# Nanobody design against an Actinomycetota PRC-barrel domain-containing protein

Target sequence: MTAVELLNRRVVLDGIELGRVVDVILDETGERPVGFDVLCGDGSHRFLPYAIALIGGEQVEVGSPFALLERDQLDFYRRHGRALRS

Starting nanobody (numbered sequentially along the chain): QVQLVETGGGLVQTGGSLRLSCKASGRTIGIIYMGWFRQAPGKERDFVAKISWRVGRTTYADSVKGRFTISRDNASNMVYLLMNNLKPEDTAVYYCAASERLFSSGVRPEDYDYWGQGTQVTVSS

The predicted pose of the binder on its target:
Amino acid sequence: MTAVELLNRRVVLDGIELGRVVDVILDETGERPVGFDVLCGDGSHRFLPYAIALIGGEQVEVGSPFALLERDQLDFYRRHGRALRS
Amino acid sequence: QVQLVETGGGLVQTGGSLRLSCKASGRTIGIIYMGWFRQAPGKERDFVAKISWRVGRTTYADSVKGRFTISRDNASNMVYLLMNNLKPEDTAVYYCAASERLFSSGVRPEDYDYWGQGTQVTVSS
């Protein structure tokens, strides 16, 4: 699995698109994903933790709308890791 | 679609130094780490060094620790291998490699997606 394959994938809950992956956030080693920057339909950016994302062949699935965390969590992980698009 | 080009190979005496360079071009956003491998005649391609592309953490084969240094310059998409205190057993074709893979160690040739053409390093007695 490559980080580039995950870019632009739809993030879905029960078949409903909540947003799209616009960046992959890597950990402090720069080699492991910690989560995703998700651009949602309302134009907001939210953080989807890698550990709770269900990564299929064509889309990323979540079990709950609460899987998408607020902007301050996204900002935290960007500061402490490395974005693919940095 | 990443292209890798090595330069800097040549003939050097035992105890000498050489710096290899690798230019990455094309769609490099997906690179996670880069590495150097070497292959002596009749042998398999052996791991030399790896560097995390964005963070710069390094890993070395035991046989080169303390003698070789891998480094990178992301502004120029360059990776380097500084080889000091060269020995005849360092004689090989050296290959630059790049990986887009997550969750791989980067110490096996199979972990890498792109390879350069190789550059010959010959260490004379």

All structures and outcomes below come from computational predictions of the interface, and none was measured.

## CDR2 and CDR3 around the target's Thr29–Glu31 loop

The first variant changed the binder's Arg57 to Lys in CDR2 and Glu100 to Leu in CDR3, and the modelled interface deteriorated relative to the starting design, the initial reference. Arg57 had rested against target Thr29, whereas the shorter lysine found no lasting partner. Leu100 kept the contact with target Thr2 and added a backbone hydrogen bond to Ala3. Binder Phe103 also gained contacts with target Glu31 and Arg32, but these additions did not bring a net benefit.

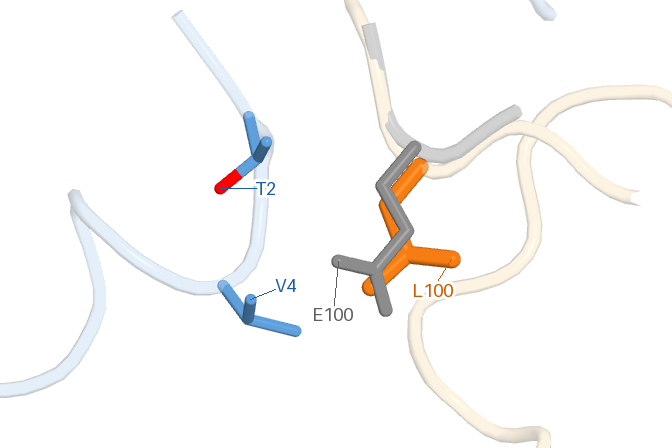
Glu100 to Leu beside target Thr2 and Val4, with the old side chain in gray, the new one in orange and target residues in blue. These views use one predicted model apiece and draw its polar contacts as dashes; only those that persist from model to model count as bonds in the text.

Changing Lys50 to Arg in CDR2 was predicted to weaken binding. The lysine had formed a salt bridge with target Glu31, which the arginine only grazed despite having the same charge. Binder Tyr33 and Arg57 took up polar contacts with Glu31, while Ser52 lost its hydrogen bond to the backbone of target Thr29. The larger guanidinium group may have fitted this arrangement less well.

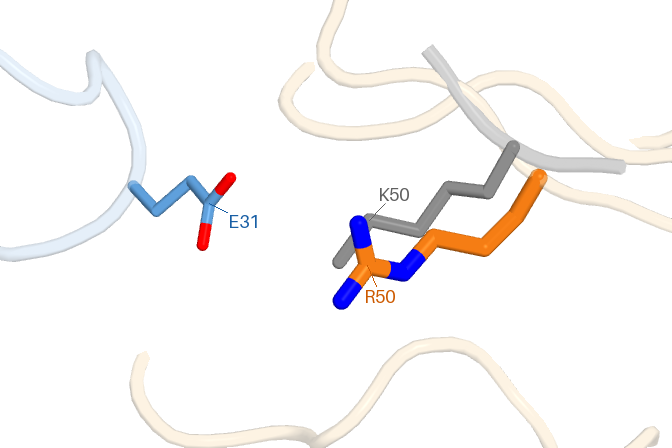
Lys50 to Arg near target Glu31.

With Ser52 to Arg and Arg54 to Tyr, both in CDR2, the modelled interface deteriorated sharply. Ser52 had sat against target Thr29 and Glu31. Arg54 had lain along target Arg82 and Leu84, hydrogen bonding to the Leu84 backbone. The variant could not be placed reliably on the target, so crowding at 52 and loss of the arginine's bond remained only possible causes.

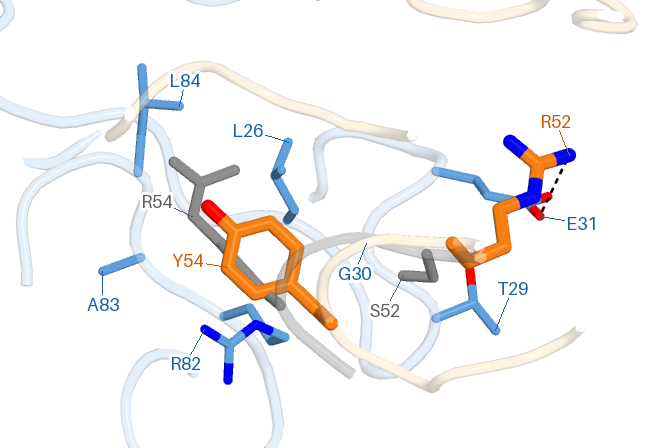
Ser52 to Arg and Arg54 to Tyr, with target Thr29 to Glu31 and Arg82 to Leu84.

## CDR3 and the target's N-terminus

Val107 to Arg in CDR3 left predicted binding essentially unchanged. Neither side chain made lasting contact with the target, so the added charge apparently had nothing to act on. The starting design remained the reference.

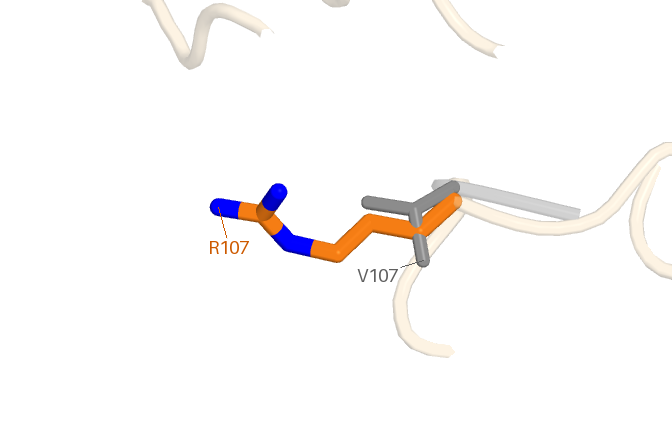
Val107 to Arg, with no target residue near enough to be drawn.

The modelled interface deteriorated when Glu100 was changed to Ser. Like leucine before it, serine stayed against target Thr2 and gained a backbone hydrogen bond to Ala3. In CDR1, binder Ile32 picked up target Ala3, but Ile29 lost target Leu84. That lost hydrophobic contact may have mattered here, although the contacts did not show why glutamate itself should be preferred.

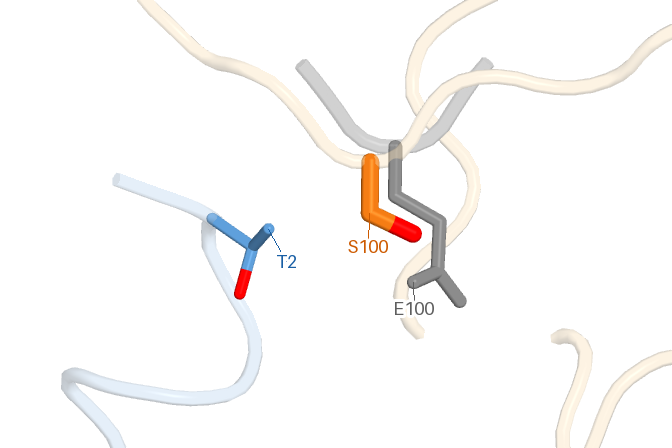
Glu100 to Ser next to target Thr2.

Combining Ile32 to Ser in CDR1 with Leu102 to His in CDR3 was predicted to weaken binding greatly. Ile32 had leaned on target Glu31. Leu102 had nestled among target Thr2, Ala3 and Pro33, with its backbone hydrogen bonded to that of Met1. No dependable binding pose emerged. Both changes replaced hydrophobic packing with a polar group, a plausible cause that could not be assigned to either alone.

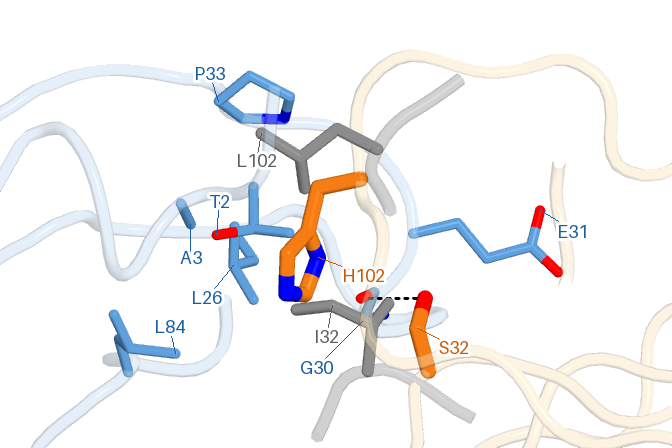
Ile32 to Ser and Leu102 to His, with target residues including Thr2, Ala3, Glu31 and Pro33.

Leu102 to Met together with Asp113 to Gln, both in CDR3, improved the modelled interface. Methionine preserved the leucine's backbone bond and packing, and also lay against target Met1, while binder Phe103 gained target Arg32. A flexible, unbranched hydrophobic chain may suit this patch. Position 113 stayed clear of the target, though an indirect effect could not be excluded. This variant became the reference.

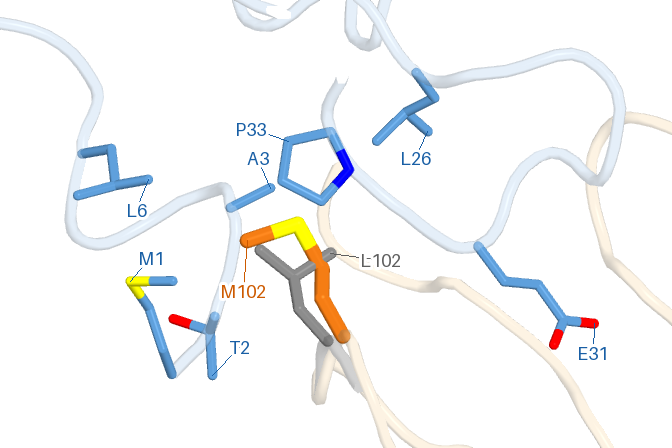
Leu102 to Met among target Met1, Thr2, Ala3 and Pro33.

## Target Glu31 and the CDR1 contacts

Lys50 to Arg, now made on the Met102 reference, was predicted to weaken binding substantially. Again the salt bridge to target Glu31 gave way to a glancing contact. Binder Tyr33 hydrogen bonded to Glu31, and Arg27 and Val55 reached target Val4 and Arg82 respectively, but these gains apparently could not replace the charge pair.

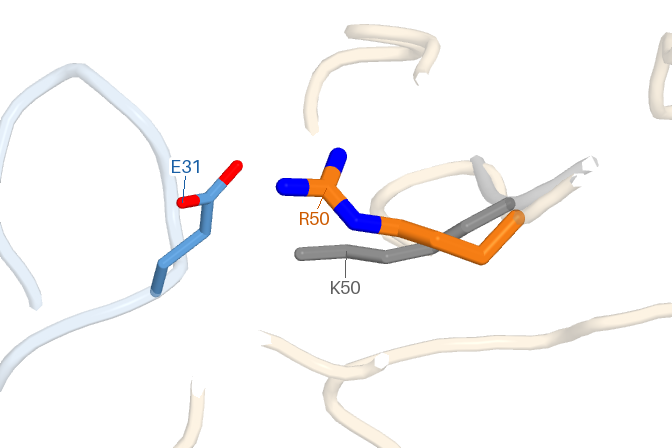
Lys50 to Arg beside target Glu31.

A variant carrying Ile32 to Arg and Met102 to Trp showed a severe deterioration of the modelled interface. No trustworthy pose was found to replace the old contacts of Ile32 with target Glu31 and of Met102 with the target's N-terminus and Pro33. Both new side chains were much larger, so crowding was a reasonable suspect at either site.

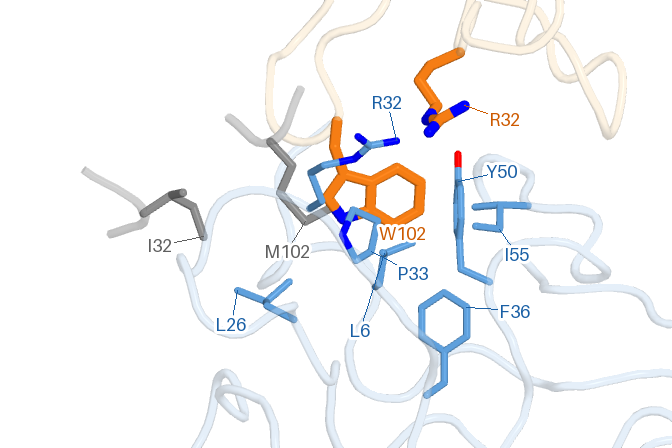
Ile32 to Arg and Met102 to Trp, with target residues including Leu6, Leu26, Pro33 and Tyr50.

Ile29 to Tyr in CDR1 was predicted to strengthen binding. Tyrosine lay against the same target residues, Leu84 and Arg85, and its broad ring probably covered them more fully. Binder Arg27 also gained target Val4, and Arg54 gained target Leu26. Tyr29 was carried forward in the new reference.

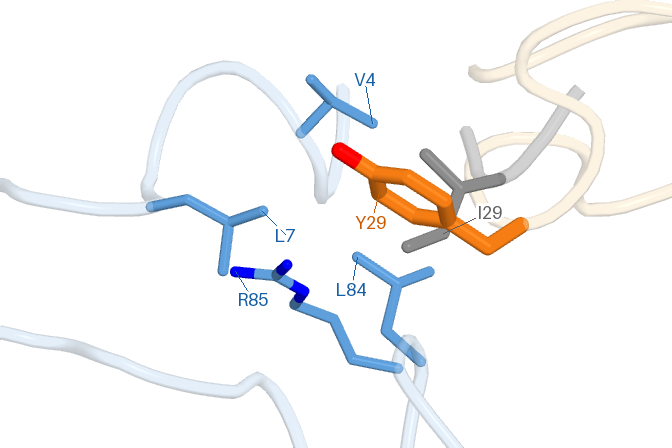
Ile29 to Tyr near target Val4, Leu7, Leu84 and Arg85.

## CDR2 against target Gly30 and Glu31

Ser52 to Tyr made the modelled interface deteriorate markedly. In this reference the serine simply rested on target Glu31. Tyrosine added a hydrogen bond to it, and binder Arg57 left target Thr29 to form a salt bridge with Glu31. However, binder Lys50 lost its own salt bridge and Ile32 lost its contact with the same glutamate. The ring seemed to win its bond by disrupting its neighbours.

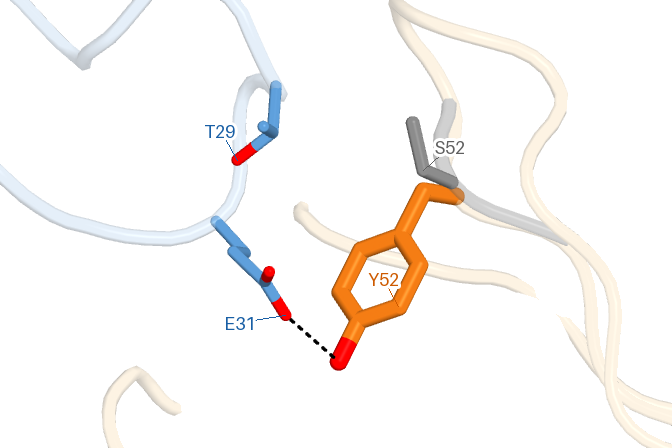
Ser52 to Tyr beside target Thr29 and Glu31.

The modelled interface improved with Ser52 to Ile and, in CDR3, Arg101 to Leu. Isoleucine extended the contact from target Glu31 to Gly30, although binder Arg57 let go of target Thr29. A compact hydrophobic group can lie close to the backbone that a glycine leaves exposed. Position 101 only brushed target Met1 and Thr2 before and after, so the contacts pointed to Ile52 without isolating it. Both changes entered the reference.

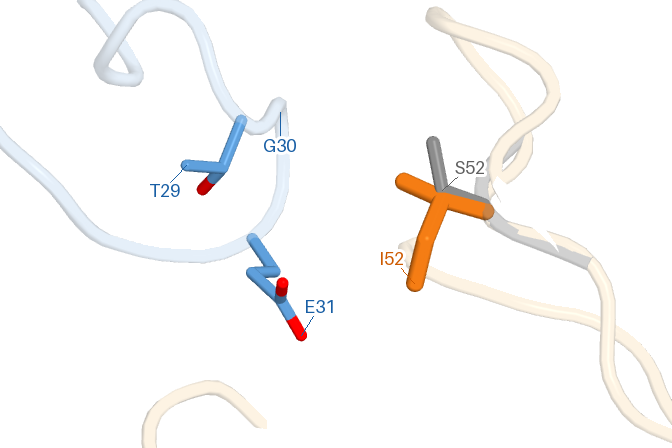
Ser52 to Ile against target Thr29, Gly30 and Glu31.

Lys50 to Arg paired with Met102 to Leu made no appreciable difference to predicted binding. By now Lys50 had only a marginal contact with target Glu31, and this time arginine formed the salt bridge. Leu102 kept the backbone bond but packed against target Thr2 in place of Met1. Binder Tyr33 engaged Glu31 and Tyr29 reached target Leu7, while Ile52 lost target Gly30. Gains and losses may have cancelled, and the reference was kept. The effect of Arg50 thus seemed to depend on its surroundings.

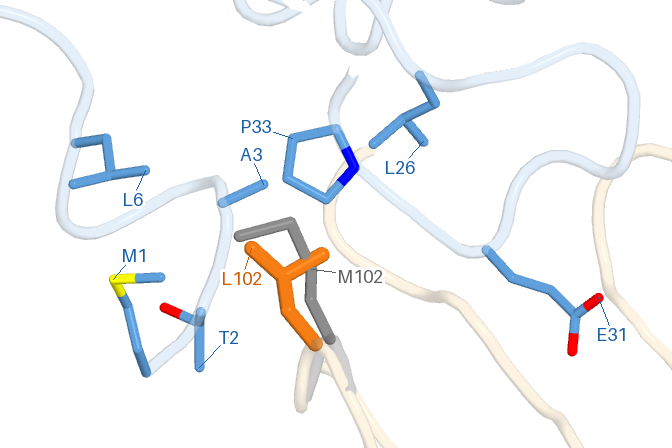
Met102 to Leu near target Met1, Thr2, Ala3 and Pro33.

Changing Ile52 to Thr and Val55 to Gln was predicted to weaken binding. The smaller, more polar threonine held target Glu31 but lost Gly30. Gln55 kept the valine's partners, target Thr29 and Arg82, spread onto Glu28 and Gly30, and hydrogen bonded to the Asp27 backbone. Binder Arg57 and Phe103 gained contacts too. The cost of burying polar groups in place of hydrophobic ones may have outweighed this wider reach.

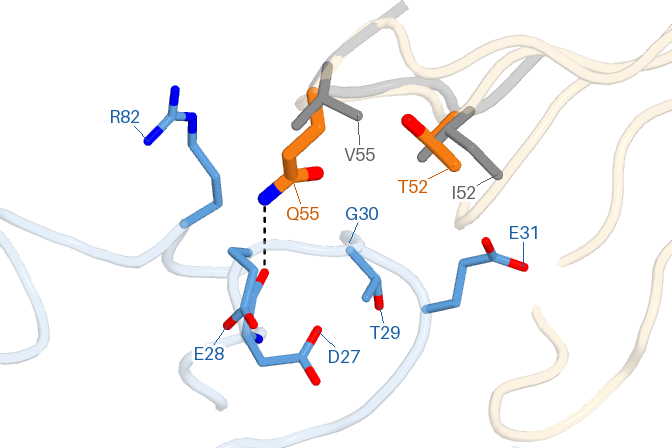
Ile52 to Thr and Val55 to Gln along target Asp27 to Glu31 and Arg82.

## CDR1 and CDR3 near target Val4 and Pro33

Under Gly30 to Arg in CDR1 and Phe103 to Tyr in CDR3, the modelled interface deteriorated heavily. The glycine had scarcely met target Val4 and Leu84. Arg30 settled on Val4, while binder Arg27 lost that residue and Tyr29 lost Leu84. Tyr103 retained target Arg32 and Pro33 but gave up the phenylalanine's contacts with Met1 and Tyr50. Either a displaced CDR1 or a poorly accommodated hydroxyl could have been responsible.

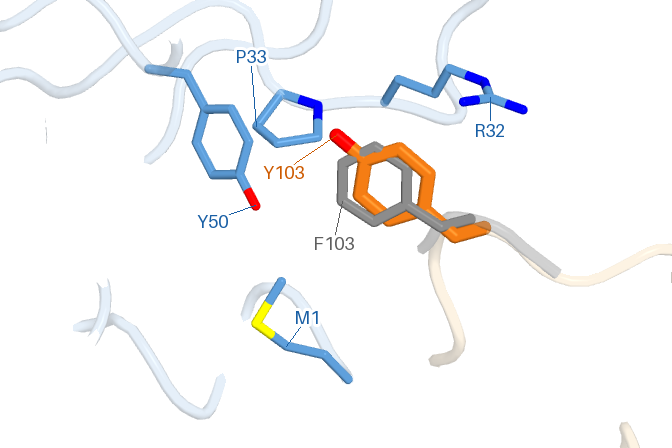
Phe103 to Tyr with target Met1, Arg32, Pro33 and Tyr50.

Arg27 to Gly with Ile32 to Val, both in CDR1, was predicted to weaken binding considerably. Glycine abandoned target Val4, and the shorter valine touched target Gly30 and Glu31 but no longer Leu26. CDR2 contacts shifted as well, with Ile52 trading target Gly30 for Thr29. Binder Arg54 gained Thr29, lost Leu26 and its bond to the Leu84 backbone, and came close to the like charge of target Arg82. Trimming CDR1 may therefore have unsettled the neighbouring loop.

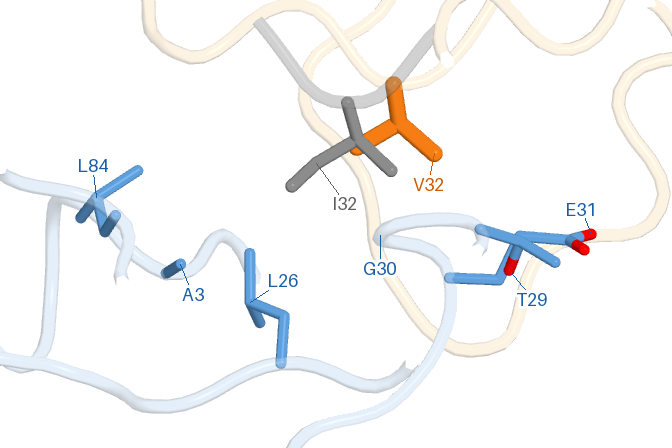
Ile32 to Val with target residues including Leu26, Gly30 and Glu31.

## The interface as a whole

The best design carried Ile29 to Tyr, Ser52 to Ile, Arg101 to Leu, Leu102 to Met and Asp113 to Gln. Its interface was modelled with confidence and was greatly improved over the start.

Final sequence: QVQLVETGGGLVQTGGSLRLSCKASGRTYGIIYMGWFRQAPGKERDFVAKIIWRVGRTTYADSVKGRFTISRDNASNMVYLLMNNLKPEDTAVYYCAASELMFSSGVRPEDYQYWGQGTQVTVSS

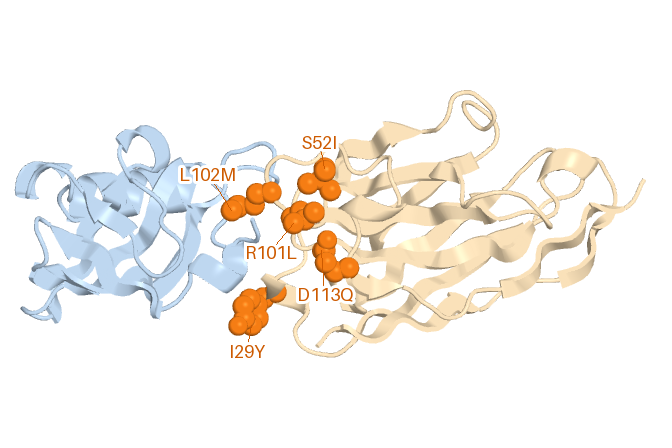
The final complex, with the target in pale blue, the binder in pale orange and the side chains that differ from the start as orange spheres.

The predictions favored close, largely hydrophobic packing on three parts of this target. At the N-terminus and Pro33, they favored methionine, or possibly leucine, at binder position 102, with its backbone bonded to target Met1. Beside it, Phe103 reached target Tyr50 and Glu100 rested on target Thr2. Near the C-terminus, they favored an aromatic ring at binder position 29 over target Leu84 and Arg85, with binder Arg54 bonded to the Leu84 backbone. Along target Thr29 to Glu31, they favored compact hydrophobic residues at binder positions 32, 52 and 55, plus a positive partner for Glu31, supplied first by Lys50 and finally by Arg57.

Designs fared worse with very bulky or polar replacements at binder positions 32, 52 and 102, and with changes that broke CDR1's contacts with target Val4 or Leu84, although much of this evidence came from paired changes. Extra hydrogen bonds were a poor guide, since several variants gained them while their modelled interfaces deteriorated.